Mutating a minibinder against a Pseudomonas DUF5064 family protein

A phenylalanine on one strand of the target, a DUF5064 family protein from Pseudomonas, offered its aromatic ring to a 70-residue helical minibinder. Around it lay leucine and valine side chains, a glutamate and loops rich in aspartate.

Target sequence: MRPITITKYAQGLRAPQGVWTDADDPNFQRCVFGGQEMLLVSVGDADLTYDLVFMSFKMAGFHSLEVAKESAQAFALKVLKLVTESAATLEPIQFSVERALDPSAPFPG

Starting binder sequence: VSADGRRASRRTLRRAVRAMERVVDENPPRIIEADRLYRIGRRAGVPPRSIRAILRYLAVLYGVRFLYRR

Modelled complex:
Amino acid sequence: MRPITITKYAQGLRAPQGVWTDADDPNFQRCVFGGQEMLLVSVGDADLTYDLVFMSFKMAGFHSLEVAKESAQAFALKVLKLVTESAATLEPIQFSVERALDPSAPFPG
Amino acid sequence: VSADGRRASRRTLRRAVRAMERVVDENPPRIIEADRLYRIGRRAGVPPRSIRAILRYLAVLYGVRFLYRR
Repeated sequence: MRPITITKYAQGLRAPQGVWTDADDPNFQRCVFGGQEMLLVSVGDADLTYDLVFMSFKMAGFHSLEVAKESAQAFALKVLKLVTESAATLEPIQFSVERALDPSAPFPG
Repeated sequence: VSADGRRASRRTLRRAVRAMERVVDENPPRIIEADRLYRIGRRAGVPPRSIRAILRYLAVLYGVRFLYRR
């Protein structure tokens, strides 16, 4: 089997995971999961709410910044599972994701 | 007034995001000239560093890339 190696310049993969920072404006906070950026925005779909965006997926409608941040890891894991499944089956991802719009529900494993 | 007085208000940012999203939606190329979006943001009163935050958001949400002229 051919070895799989990481390049020495894999900055995103080596970044701290799950740590929130300011993205040049506090209305656009960022976090890294699996080398990919997640953004938490207060200027999303609905006024007075917060949205999480990750790899072209969105989990919208949080009324609390803290709840949005608490949901972030589960959201990231769900998205990574979906893209892994797409690659494994060679099937494109569906346009809509059934569970992505329920911020109060736990994400199944 | 914004959270610390030197940032665009949330309402201003939302308007700018919506205007920039229309460019992405109406011309669905995967590569968009960054200067086009910067002009929209600047006309809306958004400071350049906040425009950069919006471009990052659009890249993450829509999977678009931005072309910066040399």

All structures and outcomes here were computed, with each effect judged from a predicted interface and none confirmed by experiment.

At the start, the binder's third helix lay across target Phe28, Leu39 and Val53, while its first helix met target Asn27 and the loop around Val43. Each variant was made from the parent sequence, the best design up to that point, and its mutations were carried forward only after a predicted gain.

The first variant was R56H. Arg56, in the binder's third helix, touched target Ala23 and Leu39 and formed a salt bridge with Glu37, but sat near the positive Arg30. The modelled interaction stayed about the same. Histidine contacted target Arg30 and Leu39 and hydrogen-bonded to Glu37, so relief from charge repulsion may have offset the lost salt bridge.

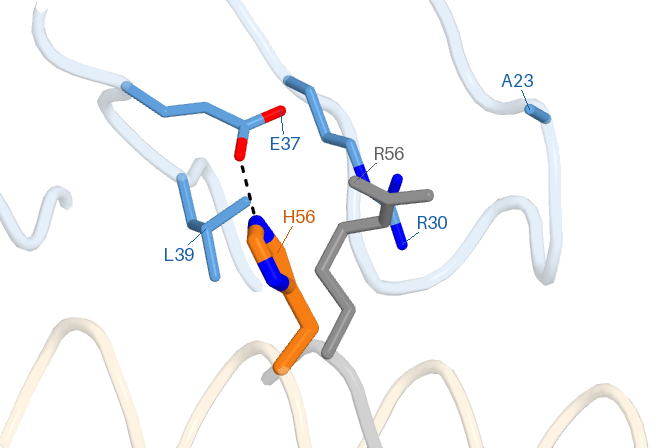
R56H is shown with the old side chain in gray, the new one in orange, and target Ala23, Arg30, Glu37 and Leu39 in blue. Here and below, any dashes link polar atoms that lie close in one sampled model; the text counts only contacts that most of the models share.

R10T and L13Y changed the first helix, where Arg10 had rested on target Ser42 and Val43, and Leu13 on target Asn27 and Val43. The result was a predicted loss. Both new residues hydrogen-bonded to target Asn27, but neither covered Val43, and binder Ser50 lost its hold on target Asp25. The new polar contacts were perhaps a poor trade for that packing.

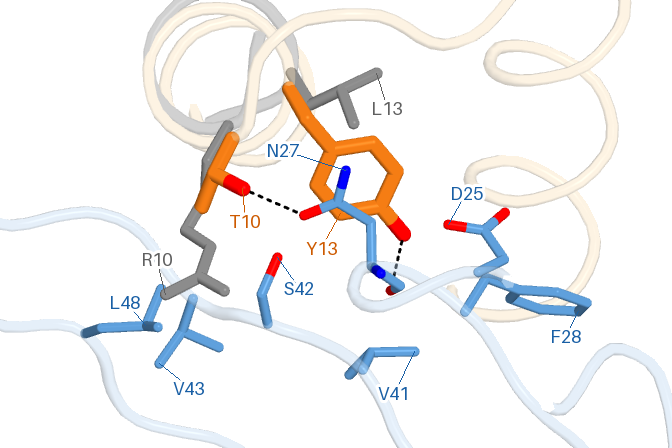
R10T and L13Y appear with target residues including Asn27, Ser42 and Val43.

L13G came with R14K. Binder Leu13 and Arg14 both touched target Val43, and the arginine also hydrogen-bonded to the backbone of target Gly44. The modelled interaction got much weaker. Lysine kept the Val43 contact and paired with target Asp47, whereas glycine only grazed Val43. Glycine offers no side chain and tends to destabilize helices, a plausible cause that this pair could not isolate.

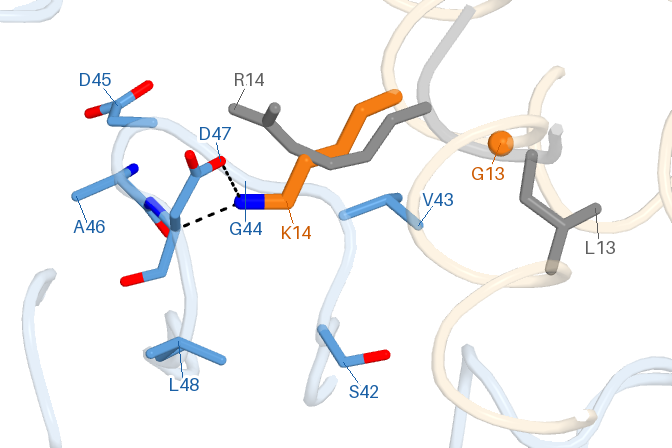
L13G and R14K are shown beside the target loop from Ser42 to Leu48.

The next variant combined V60L and Y68F. Val60, in the third helix, sat against target Leu39, Val53 and Phe54, with a backbone hydrogen bond to Ser56; binder Tyr68 lay in a loop without lasting target contact. A predicted loss followed. Leucine kept the backbone bond and reached target Met38 but left Phe54, suggesting a poorer fit, although Y68F may also have contributed.

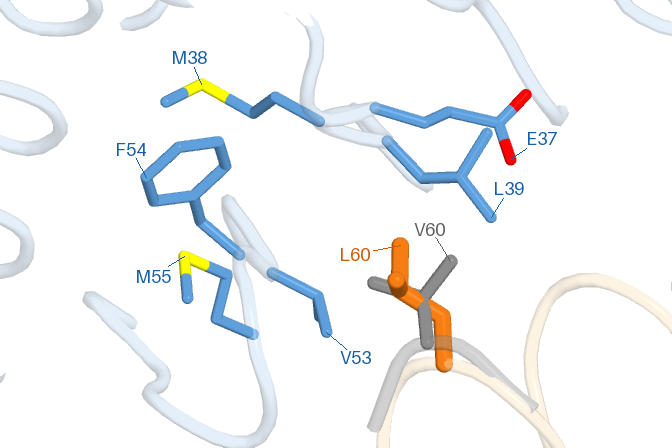
V60L is shown among target residues including Met38, Leu39, Val53 and Phe54.

Y62R replaced a third-helix tyrosine that only brushed target Ser56. The prediction hardly moved. Arginine made equally little contact, as suited a peripheral position, though binder Leu61 lost its hydrogen bond to target Ser56.

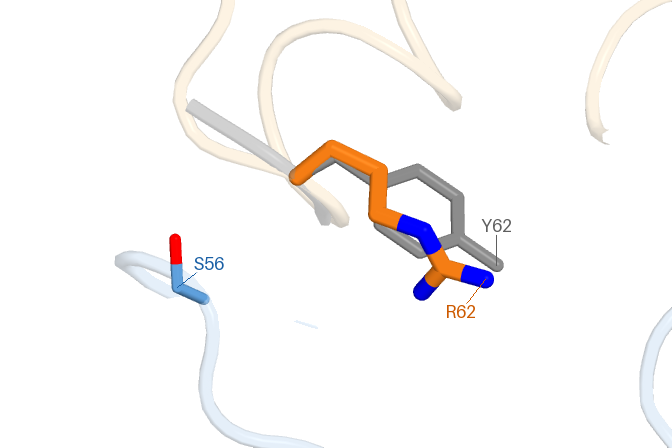
Y62R appears beside target Ser56.

V60I revisited the valine lying on target Leu39, Val53 and Phe54. The modelled interaction was essentially unchanged. Isoleucine preserved those contacts and added target Glu37. Like valine, it branches next to the backbone, which may have let it sit in the same way.

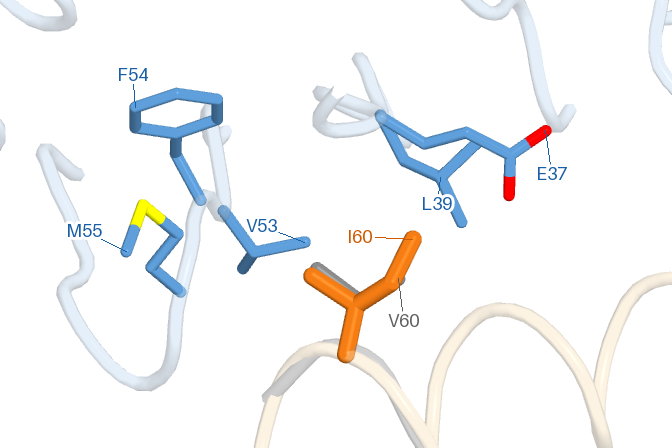
V60I is drawn with target Glu37, Leu39, Val53, Phe54 and Met55.

R49N altered a third-helix arginine that leaned on target Asp24. There was no clear predicted gain or loss. The shorter asparagine scarcely reached Asp24, so that contact had probably contributed little.

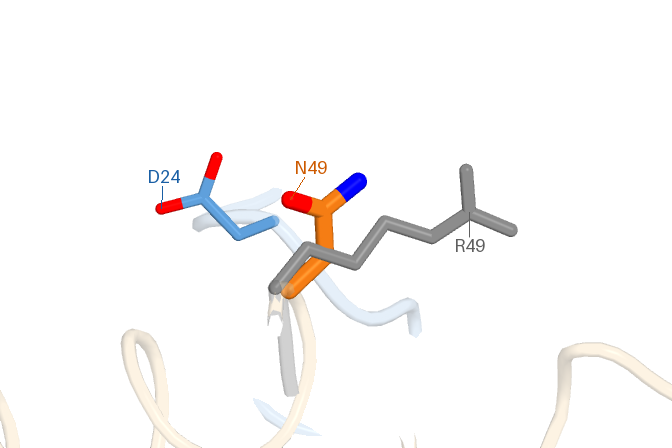
R49N is shown near target Asp24.

A59R changed a third-helix alanine that had no consistent contact with the target. The modelled interaction got stronger, and this variant became the parent sequence. Arg59 formed a salt bridge with target Glu37, while binder Leu13 shifted from target Val43 to Phe28. The likely explanation was that a long, positive side chain could reach an acid that alanine could not.

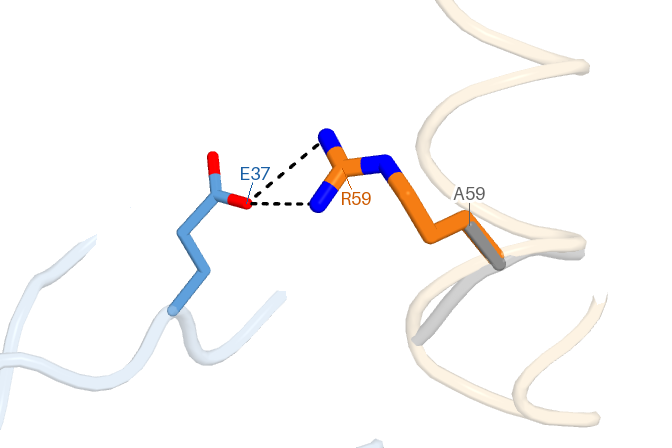
A59R is shown with target Glu37.

M20A and D35E altered the first and second helices at positions that did not engage the target. Together they brought a predicted loss. Neither new residue engaged it either, but binder Arg7 left target Pro26 and binder Leu13 left target Phe28, while the first helix gained contacts with target Val43 and Asp45. A change in the binder's internal packing may have repositioned that helix.

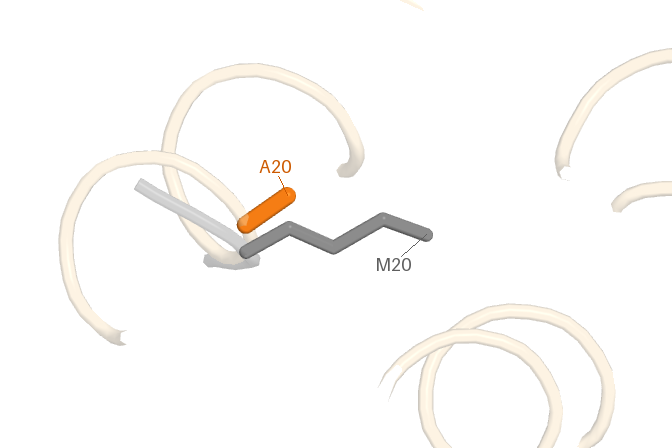
M20A is shown with no target residue close enough to draw.

R70Q changed the binder's C-terminal residue, which had no regular partner on the target. The modelled interaction held level, and glutamine likewise found no partner.

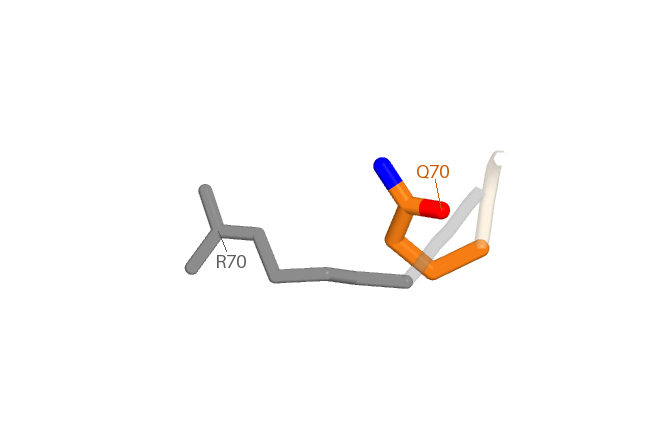
R70Q appears without any target residue in drawing range.

M20A was then paired with R59A. Binder Met20 lay outside the interface, whereas Arg59 bridged to target Glu37. The modelled interaction got weaker. The bridge disappeared, as did the contacts of binder Arg7 with target Pro26 and binder Leu13 with target Phe28, echoing the earlier M20A variant. Either mutation could have contributed.

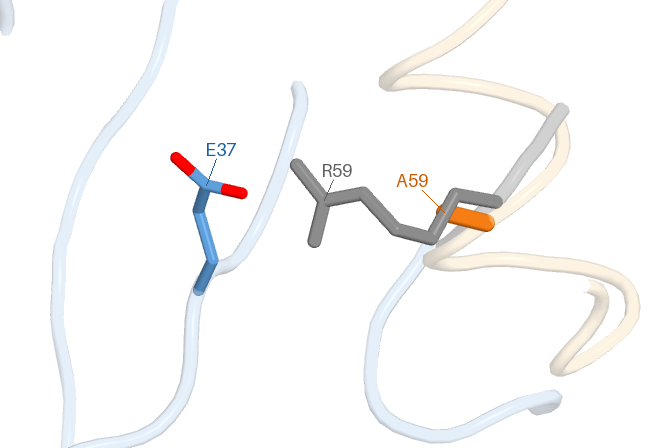
R59A is drawn beside target Glu37.

A53Y replaced a third-helix alanine nestled against target Phe28. This gave a predicted loss. Tyrosine still touched Phe28 and hydrogen-bonded to target Asp24, but salt bridges from binder Arg52 to target Asp24 and from binder Arg14 to target Asp47 were lost. The large ring probably crowded a spot suited to a small residue, disturbing more than its new contacts repaid.

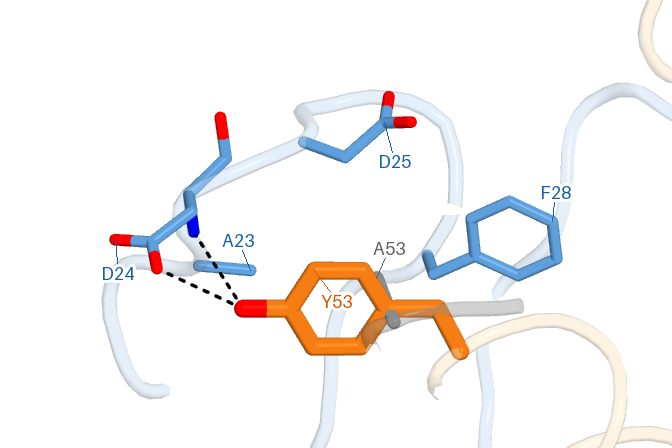
A53Y is shown with target Ala23, Asp24, Asp25 and Phe28.

L55M changed a third-helix leucine with no persistent target contact. The predicted strength remained similar. Methionine also stayed out of the interface. Binder Leu13 moved from target Phe28 back to Val43, suggesting that either nonpolar partner could serve.

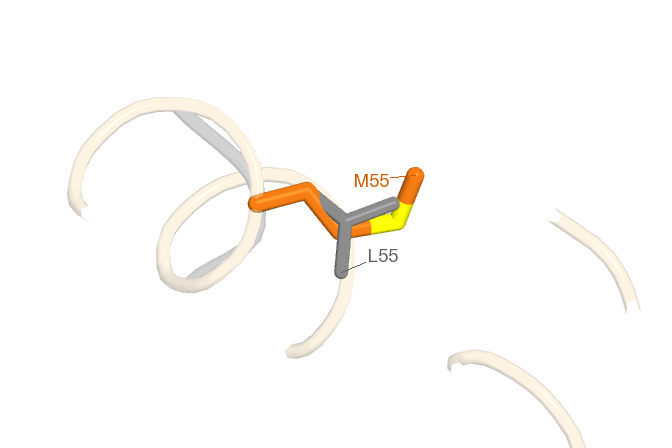
L55M is shown with no target residue near enough to include.

D4E and R70Q altered loop residues at opposite ends of the binder, neither in steady touch with the target. The modelled interaction was about as before. Their replacements also remained unengaged, and binder Leu13 left target Phe28 without evident cost.

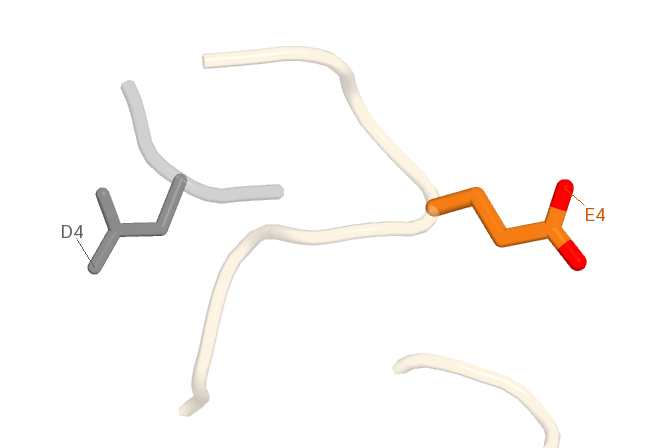
D4E is shown with the old binder laid onto the new pose and no target residue in drawing range.

R59L changed only the binder arginine newly paired with target Glu37. The modelled interaction got weaker. Uncharged leucine made no lasting target contact. Together with the alanine comparison, this pointed to the salt bridge, rather than mere bulk, as the value of Arg59.

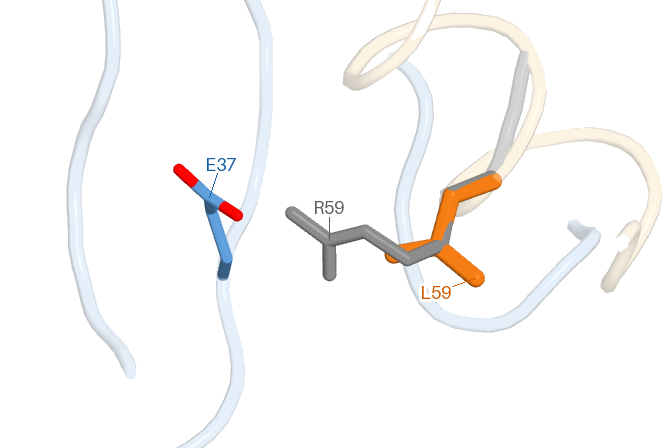
R59L appears with target Glu37.

L13Y and V60Y changed both contacting helices: Leu13 had touched target Asn27 and Phe28, and Val60 target Leu39 and Val53. The predicted loss was large. The binder could no longer be placed reliably, so no new contacts could be read. The bulky rings may have obstructed packing, but their separate effects were unknown.

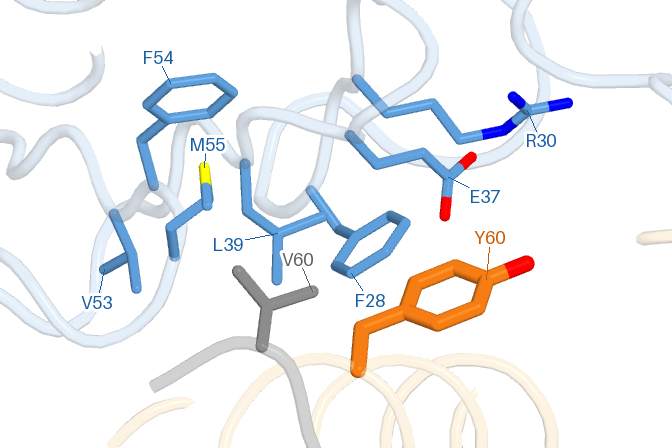
V60Y is drawn with target residues including Phe28, Leu39, Val53 and Phe54.

R6H and P29D changed binder loop residues that lacked stable target contacts. The outcome was a predicted gain, and both entered the parent sequence. Neither histidine nor aspartate took up a place at the interface, so the contacts did not explain the gain, and neither mutation could be credited alone.

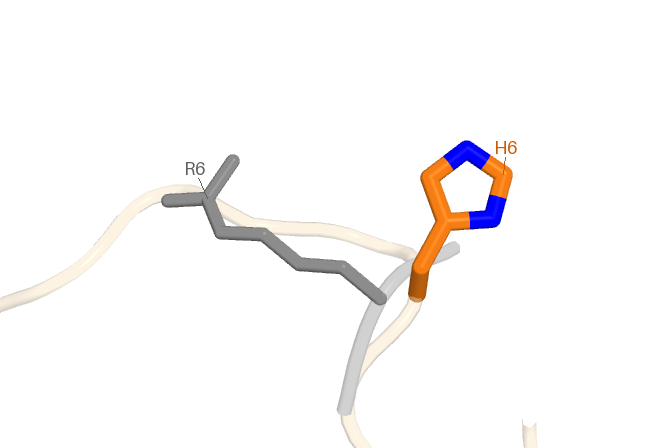
R6H is shown with no target residue close enough to draw.

R14G removed a first-helix side chain that by then hydrogen-bonded to the backbone of target Gly44 and Asp45 and formed a salt bridge with Asp47. The modelled interaction barely changed, and the parent sequence was retained. Glycine merely skimmed target Val43. Those polar contacts may have been worth little in competition with water, which also made L13G the likelier cause of the earlier loss with R14K.

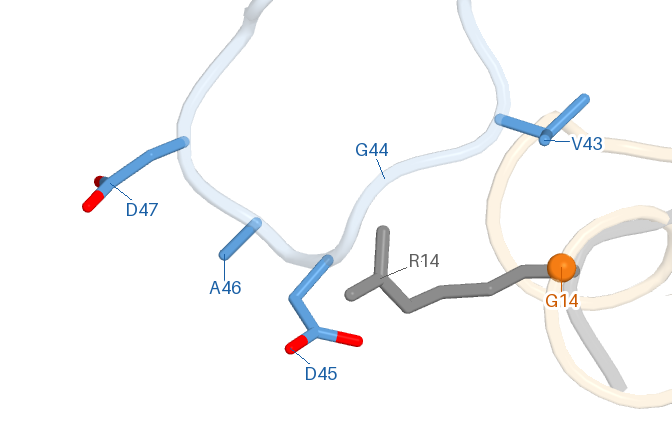
R14G is shown beside the target loop from Val43 to Asp47.

The best design carried R6H, P29D and A59R. Its interface was confidently predicted, and its modelled interaction was much stronger than that of the starting binder.

Final binder sequence: VSADGHRASRRTLRRAVRAMERVVDENPDRIIEADRLYRIGRRAGVPPRSIRAILRYLRVLYGVRFLYRR

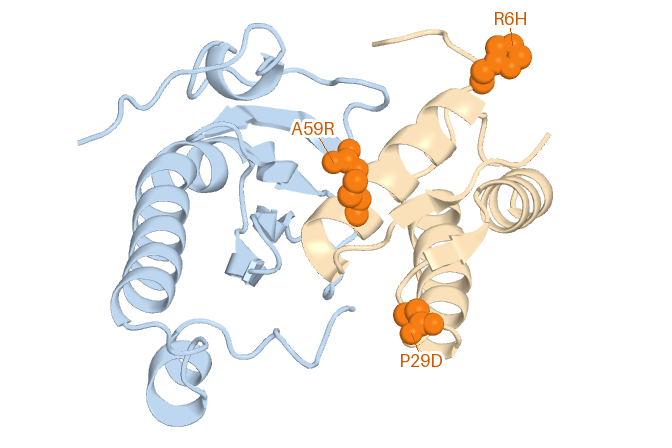
The whole final complex is shown with the target in pale blue, the binder in pale orange, and the side chains changed by R6H, P29D and A59R as orange spheres.

The predictions favored a closely fitted nonpolar face on the binder's third helix, with Ala53, Ile54 and Tyr57 around target Phe28, and binder Val60 and Leu61 over the target's Leu39 and Val53 patch. Binder position 53 suited a small side chain and position 60 valine or isoleucine, while Ile54, Tyr57 and Leu61 were never varied. In the first helix, leucine at 13 and methionine at 20 appeared worth keeping, although each was changed only alongside another mutation.

Around that core, the predictions favored positive side chains facing the target's acids, most clearly binder Arg59 at target Glu37 and possibly binder Arg52 at target Asp24. Binder positions 14, 49 and 56 tolerated the replacements tried, and His6 with Asp29 was favored as a pair. The changes to avoid were tyrosine at 53, alanine or leucine at 59 and, on the evidence of paired mutations, glycine or tyrosine at 13 and leucine or tyrosine at 60.